# A nanobody against the helical face of archaeal Pcc1

The target is the transcription factor Pcc1 from Candidatus Bathyarchaeota, whose relatives belong to the KEOPS complex, a tRNA-modifying assembly. The site is a helical surface where greasy side chains lie among charged ones. A binder must cover the greasy part with well-fitting side chains, yet leave no charge stranded and no polar group poorly matched. Everything said here about structure and binding is a model's reasoned estimate; none of it has been measured.

Target sequence: MRKKFLVDAKVSMDIGSKIKAEKIVEALRLEAKSMSTLRFKVLLRRKGRKILIIFKSSDLSALRSSINSFCRWVNMLRNVLDTLG

Starting nanobody: QVQLQESGGGLVQAGGSLRLSCAASGRTIRGDVVGWYRQAPGKERELVATIIGESVTVYADSVRGRFTIARDNAKNTVYLQMNSLNPEDTAVYYCNAVGMDFLSGIQYNYWGQGTQVTVSS

Computed backbone of the complex, before any changes:
């Protein structure tokens, strides 16, 4: 049985590189799917050099924490990709 | 408590192969960013290979085509297969795992003890 989500949040991040954006979305696809529950969902999209993260949640505390954590993680992944180049 | 146990280092002749292992305990590293770093005498530690999520791999130019990073999730282990070794690959190799608990926002950063790889000519 599927619960109705109360809040949507959308985050757009400019990665600066189409190739790096593709790698980040691929690296996180299974992670985003595995975090999805009856009360929480994460969807990932790439648009050019940008990624779009869509959070749907019935729990505002989980939403805020997850937005912060995903953004920090994406930035860390971008740094790793920039290091190896 | 998370621990990374490295193994597989040793002495090998040029042209040979070694497989390094980084076995994790205390945390599942399947979703972590796991990297192999190396530090040769008198040089700075450098990232040589990393595996991100399930299957995204990235390599330094100096090892591309010779080294392969892979993970075995059933064993909670990441491997570095090193082929066509040359004396310039001689270094202490370190495993690093960076993870995150996305609900709490706590980020984890763990290092192994290092394993010596020595390549003789």
């Amino acid at each position: 049985m599927r619960k109705k989500f109360l809040v949507d949040a959308k985050v757009s991040m400019d990665i600066g590189s189409k190739i790096k954006a593709e790698k980040i979305v691929e690296a996180l696809r299974l992670e985003a799917k595995s975090m999805s529950t009856l009360r929480f969902k994460v969807l990932l999209r790439r648009k050019g050099r940008k990624i779009l993260i869509i959070f749907k949640s019935s729990d505002l505390s989980a939403l805020r924490s997850s937005i912060n954590s995903f953004c920090r993680w994406v930035n860390m992944l971008r740094n790793v990709l920039d290091t190896l180049g | 408590q998370v621990q990374l146990q490295e193994s597989g280092g040793g002495l090998v002749q040029a042209g040979g192969s070694l497989r390094l292992s980084c076995a994790a305990s205390g945390r599942t590293i399947r979703g972590d960013v796991v990297g192999w770093y190396r530090q040769a005498p008198g040089k700075e530690r450098e990232l040589v290979a990393t595996i991100i999520g399930e299957s995204v791999t990235v390599y330094a130019d100096s090892v591309r085509g010779r080294f392969t990073i892979a993970r075995d999730n059933a064993k909670n282990t990441v491997y570095l297969q090193m082929n066509s070794l040359n004396p310039e690959d001689t270094a202490v190799y370190y495993c690093n795992a960076v993870g995150m608990d996305f609900l709490s926002g706590i980020q984890y950063n763990y290092w192994g003890q290092g394993t010596q790889v020595t390549v003789s000519s």

On the target, Ala27, Leu30, Trp73, Met76, Leu77, Val80, Leu81 and Leu84 supply most of the greasy surface, with Lys23, Glu26, Glu31 and Arg72 as charged neighbors. The nanobody meets them with all three CDRs and framework residue Leu47. Each design below alters the current parent, which is replaced only when a design outperforms it.

## Valine 33 to isoleucine

This change in CDR1 leaves computed binding about level, and the parent stays. Val33 sits against the target's Trp73 and Met76; Ile33 keeps both and reaches Leu77. Nearby, Arg30 picks up the target's Leu30 while Glu54 lets it go. The extra carbon suits a greasy patch, but here the gain is perhaps too small to register.

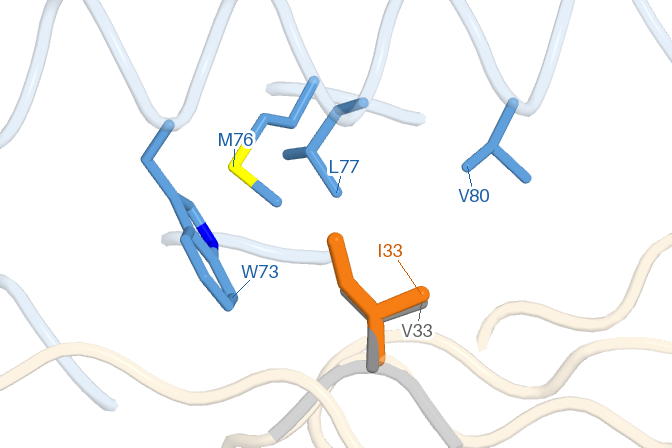
Valine 33 to isoleucine, with the old side chain in gray, the new one in orange and the target's Trp73, Met76, Leu77 and Val80 in blue. The close-ups each come from a single predicted structure, whose polar contacts are dashed; the text follows the consensus of the predictions, so the two can differ.

## Glutamine 107 to leucine

Predicted affinity hardly moves with this CDR3 change, so the parent is kept. Gln107 only grazes the target's Arg72, and so does Leu107. Swapping a polar side chain for a greasy one probably matters little while it has no greasy partner.

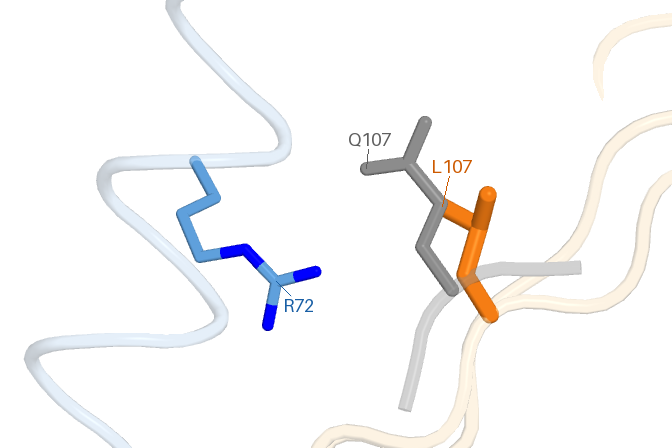
Glutamine 107 to leucine, shown with the target's Arg72.

## Valine 56 to tyrosine with phenylalanine 102 to serine

Together, these changes in CDR2 and CDR3 are predicted to destabilize the complex severely, and the parent remains. Val56 lies on the target's Lys23, Glu26 and Ala27. Phe102 covers Glu31, Met35, Ser69, Phe70 and Trp73, and its backbone hydrogen-bonds to Ser69. The variant is not placed with confidence, so it has no new contacts to read. Serine is far too small to replace phenylalanine's aromatic surface, a likely part of the loss, but the pair does not separate its effect from that of Tyr56.

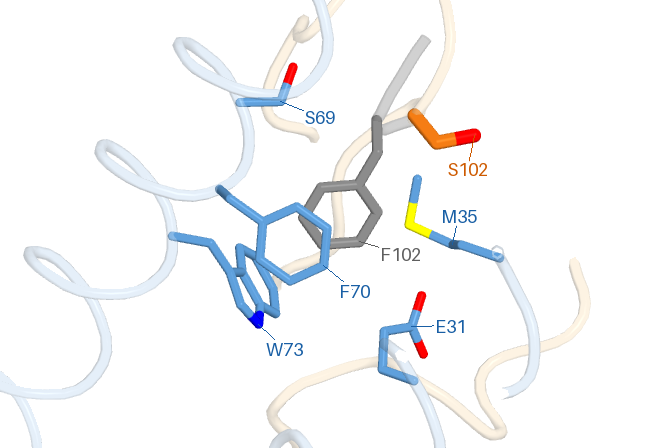
Phenylalanine 102 to serine, laid onto the earlier design's pose, with the target's Glu31, Met35, Ser69, Phe70 and Trp73.

## Leucine 103 to methionine

The calculation sees no real difference from this CDR3 change, and the parent holds. The backbone of Leu103 hydrogen-bonds to the target's Ser65; Met103 loses that bond and merely brushes Ser65 and Ser66. Since both side chains are greasy and of similar size, and neither is well buried against the target, the level result is unsurprising.

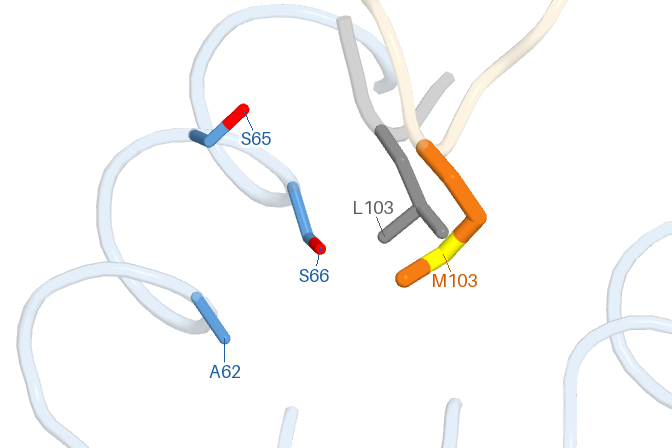
Leucine 103 to methionine, shown with the target's Ala62, Ser65 and Ser66.

## Phenylalanine 102 to tryptophan with leucine 103 to tyrosine

This CDR3 pair underperforms the parent in silico, and is not carried forward. Trp102 keeps all of Phe102's partners, including the backbone bond to Ser69, and adds a hydrogen bond to the target's Glu31. Tyr103 loses the backbone bond to Ser65 and makes only slight contact there. The contacts do not explain the drop: the new bond looks helpful on paper, and losing the Ser65 bond cost nothing with Met103. Strain from fitting two bulkier side chains is possible, but neither change is tested alone.

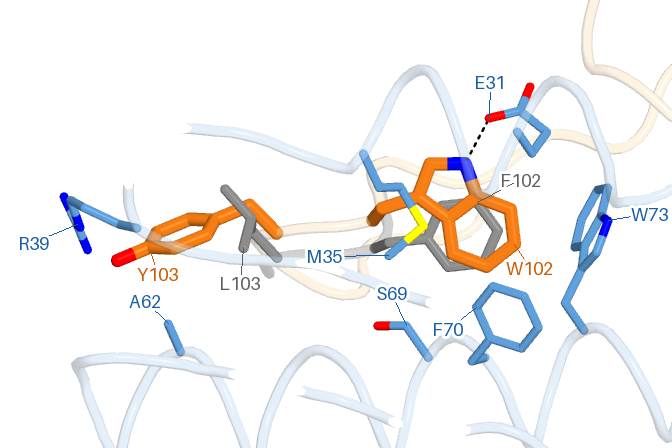
Phenylalanine 102 to tryptophan and leucine 103 to tyrosine, with the target's Glu31, Met35, Arg39, Ala62, Ser69, Phe70 and Trp73.

## Valine 33 to proline

Proline at this CDR1 position is strongly disfavored by the calculation, leaving the parent in place. Val33 rests on the target's Trp73 and Met76, whereas the proline variant has no trustworthy placement. Proline restricts the backbone and cannot donate a backbone hydrogen bond, so it may disturb the loop itself.

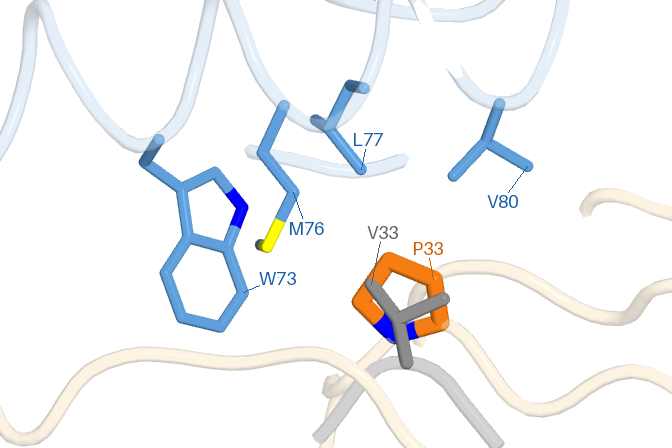
Valine 33 to proline, shown with the target's Trp73, Met76, Leu77 and Val80.

## Leucine 103 to isoleucine

Computed binding is essentially unchanged, and the parent stays. Ile103 preserves the one contact Leu103 makes, the backbone hydrogen bond to the target's Ser65. Exchanging one greasy side chain for another of equal size probably alters little where the backbone does the work.

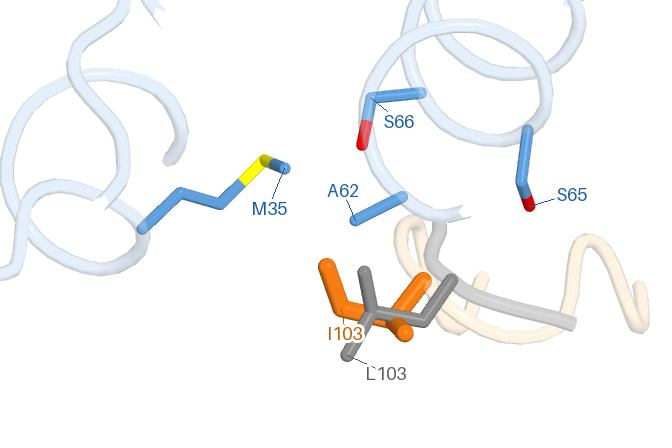
Leucine 103 to isoleucine, shown with the target's Met35, Ala62, Ser65 and Ser66.

## Serine 55 to aspartate with valine 58 to alanine

This CDR2 pair outperforms the parent in silico and becomes the new parent. The contacts alone would not suggest it. Asp55 places a negative charge near the target's Glu26, which Ser55 only skims, and Ala58 gives up Val58's packing against Leu84 for light touches on Lys23, Leu81 and Leu84. Elsewhere, Thr57's backbone gains a hydrogen bond to Lys23 and Val98 reaches Met76. Those gains may outweigh the losses, but which change brings the benefit is unresolved.

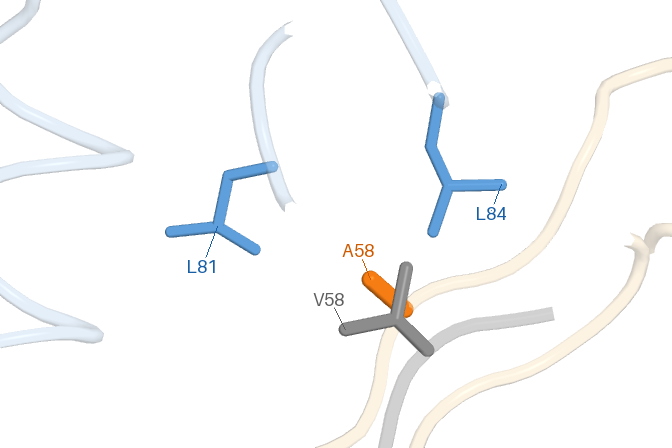
Valine 58 to alanine, shown with the target's Leu81 and Leu84.

## Threonine 50 to tyrosine with valine 56 to arginine

Predicted affinity falls sharply with this CDR2 pair, and the parent with Asp55 and Ala58 is retained. Tyr50 keeps Thr50's contacts with the target's Val80 and Leu84 and adds Leu81. Arg56 stays on Lys23 and Glu26 but loses Ala27. A positive charge beside Lys23 is a plausible cost, although nearby Glu26 could offset it, and the large tyrosine may contribute too.

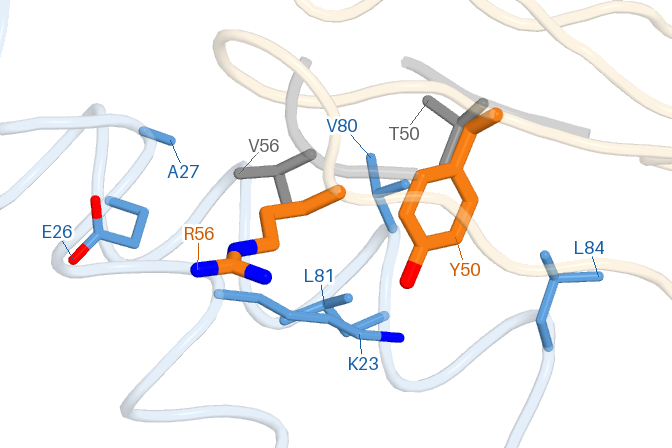
Threonine 50 to tyrosine and valine 56 to arginine, with the target's Lys23, Glu26, Ala27, Val80, Leu81 and Leu84.

## Methionine 100 to leucine with leucine 103 to threonine

The two CDR3 changes together rank level with the parent, which stays. Met100 covers the target's Ser69, Arg72 and Trp73; Leu100 keeps Ser69 and Trp73 but drops Arg72. Leu103 has only a faint contact with Ser65 in this parent, and Thr103 has no lasting one. Val33 also loses Met76. Leucine is still greasy enough for Trp73, which may be why the pair is tolerated.

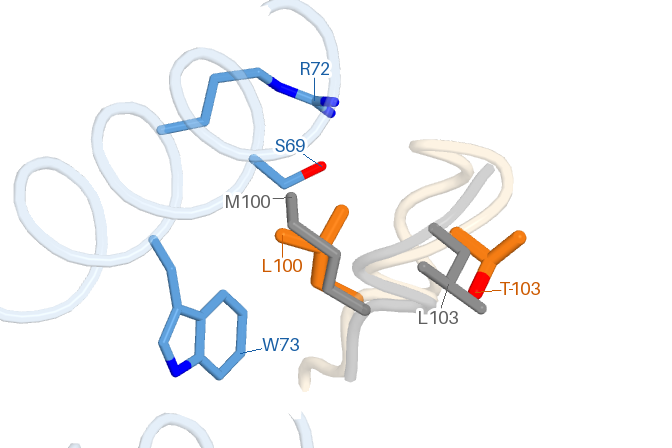
Methionine 100 to leucine and leucine 103 to threonine, with the target's Ser69, Arg72 and Trp73.

## Valine 33 to isoleucine, in the current parent

With Asp55 and Ala58 present, this CDR1 change is predicted to stabilize the complex, and it is carried forward. Val33 touches the target's Trp73 and Met76; Ile33 adds both Leu77 and Val80, one more partner than it gained in the starting design. Gln107 now meets Met76, while Val98 leaves Trp73. The larger greasy side chain probably fills this patch better, though the benefit depends on its surroundings.

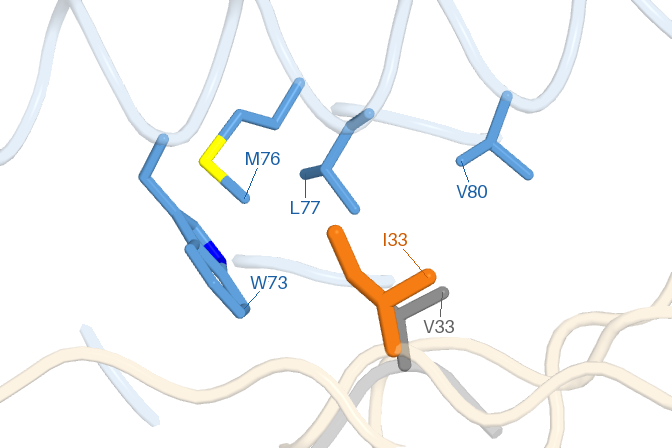
Valine 33 to isoleucine in the later parent, with the target's Trp73, Met76, Leu77 and Val80.

## Isoleucine 33 to lysine

Computed binding goes down steeply, so Ile33 stays. In the parent it lies against the target's Trp73, Met76, Leu77 and Val80; with lysine, the model offers no dependable pose. Burying a positive charge among those greasy side chains is likely to be costly.

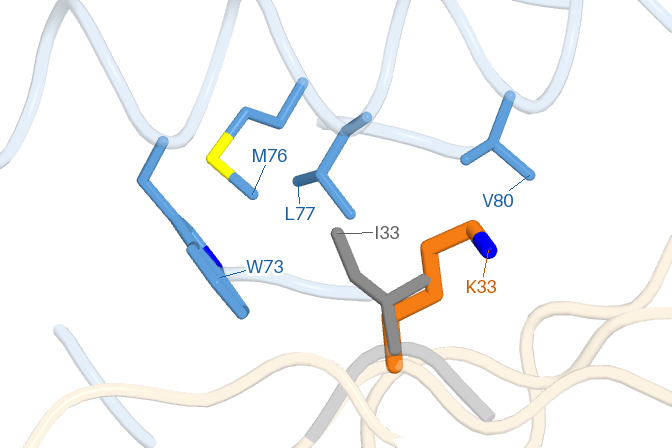
Isoleucine 33 to lysine, laid onto the earlier design's pose, with the target's Trp73, Met76, Leu77 and Val80.

## Leucine 103 to phenylalanine

This CDR3 change neither helps nor hurts by the calculation, and the parent is unchanged. Leu103 skims the target's Ser65 and Ser66. Phe103 reaches Met35 and Phe40, and its backbone bonds to Ser65. These additions look favorable, yet the prediction does not reward them, and the contacts do not say why.

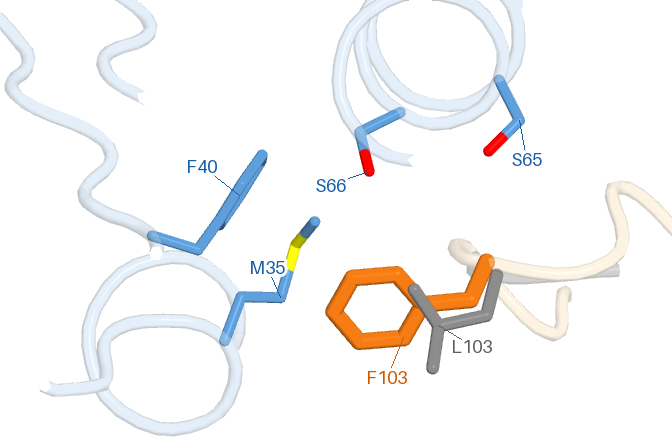
Leucine 103 to phenylalanine, shown with the target's Met35, Phe40, Ser65 and Ser66.

## Threonine 57 to glutamate with methionine 100 to histidine

The pair, in CDR2 and CDR3, is heavily disfavored by the calculation, and the parent survives. Glu57 keeps the backbone hydrogen bond to the target's Lys23. His100 holds on to Trp73 but loses Met100's contacts with Ser69 and Arg72. Thr50 also leaves Leu84, and Gln107 leaves Met76. Histidine is more polar than methionine and may suit this spot less well, but the share due to Glu57 is unknown.

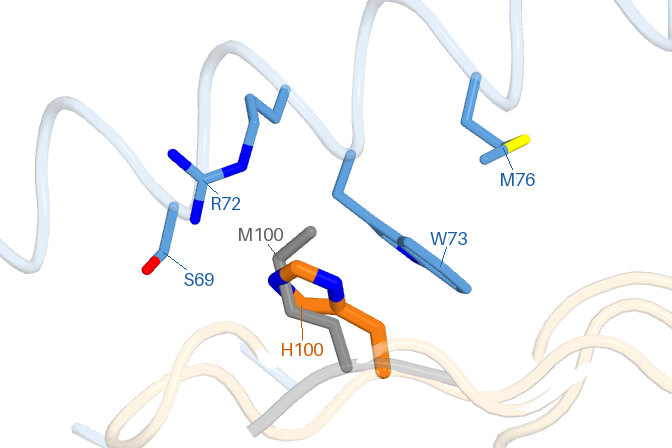
Methionine 100 to histidine, shown with the target's Ser69, Arg72, Trp73 and Met76.

## Glutamine 107 to leucine, in the current parent

Now that Ile33 is in place, this CDR3 change is favored by the calculation and gives a new parent. Gln107 already lies on the target's Met76, and Leu107 does the same, while Val56 loses Ala27. A greasy side chain probably suits methionine better than a polar one does. In the starting design, where neither residue packed against Met76, the same change made no difference.

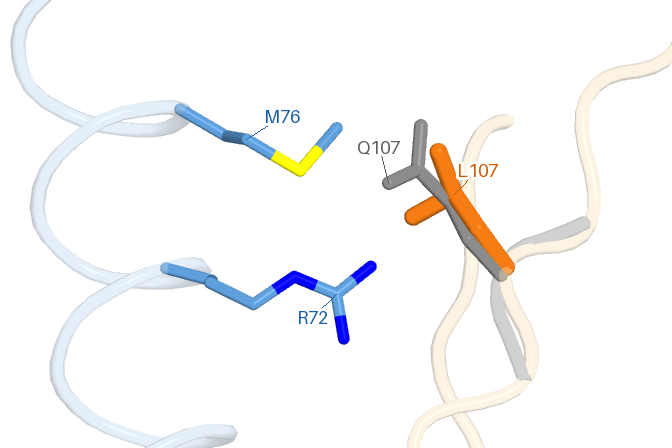
Glutamine 107 to leucine in the later parent, with the target's Arg72 and Met76.

## Glycine 53 to asparagine

This CDR2 change is predicted to weaken binding greatly, and the parent is kept. Gly53 makes only slight contact with the target's Ala27 and Leu30. The side chain of Asn53 hydrogen-bonds to Ala27's backbone and packs against Leu30; Val56 regains Ala27, but Ile52 loses Leu81. The listed contacts do not account for so large a fall. One possibility is that any side chain here crowds a tight spot.

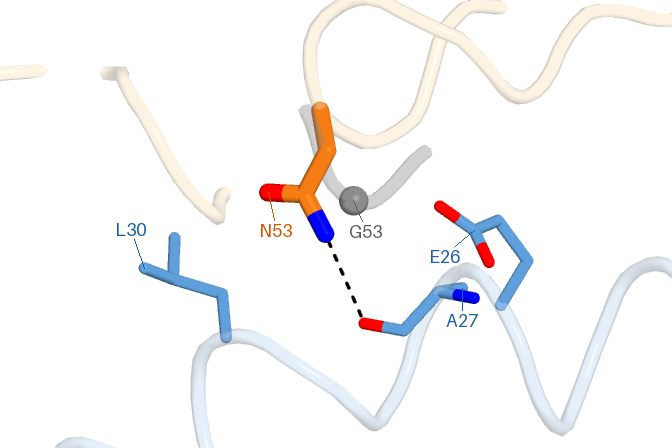
Glycine 53 to asparagine, shown with the target's Glu26, Ala27 and Leu30.

## The overall best design

The best design is the parent left standing, with Ile33, Asp55, Ala58 and Leu107. It ranks far above the starting nanobody in silico, and its interface is modelled with confidence.

Final nanobody: QVQLQESGGGLVQAGGSLRLSCAASGRTIRGDIVGWYRQAPGKERELVATIIGEDVTAYADSVRGRFTIARDNAKNTVYLQMNSLNPEDTAVYYCNAVGMDFLSGILYNYWGQGTQVTVSS

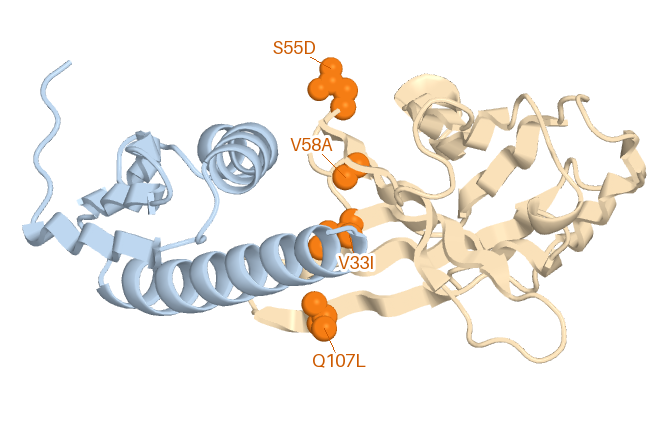
The whole final complex, with the target in pale blue, the binder in pale orange and the side chains that differ from the start as orange spheres.

## What this target wants from a binder

The predictions favor a greasy core facing the target's Trp73, Met76, Leu77 and Val80. Position 33 needs a branched, greasy side chain: isoleucine is at least as good as valine, while lysine and proline are to be avoided. Leucine at 107 pays off once that residue rests on Met76.

Phe102 is the broad aromatic contact, reaching from Glu31 to Trp73. Both replacements tried there fared worse, though each came with a second change. Met100 tolerates leucine, whereas histidine appears in a failing pair. Position 103 is permissive: methionine, isoleucine and phenylalanine all rank level, as does threonine alongside Leu100, and only the pair containing tyrosine falls.

In CDR2, the predictions favor keeping glycine at 53. Val56 packs beside Lys23 and Glu26, and the pairs that replace it with tyrosine or arginine both do badly, without proving it the cause. Asp55 and Ala58 help as a pair, for reasons the contacts leave open. The wider lesson is that an added contact or hydrogen bond is no guarantee of a better prediction: fit and surroundings count as well.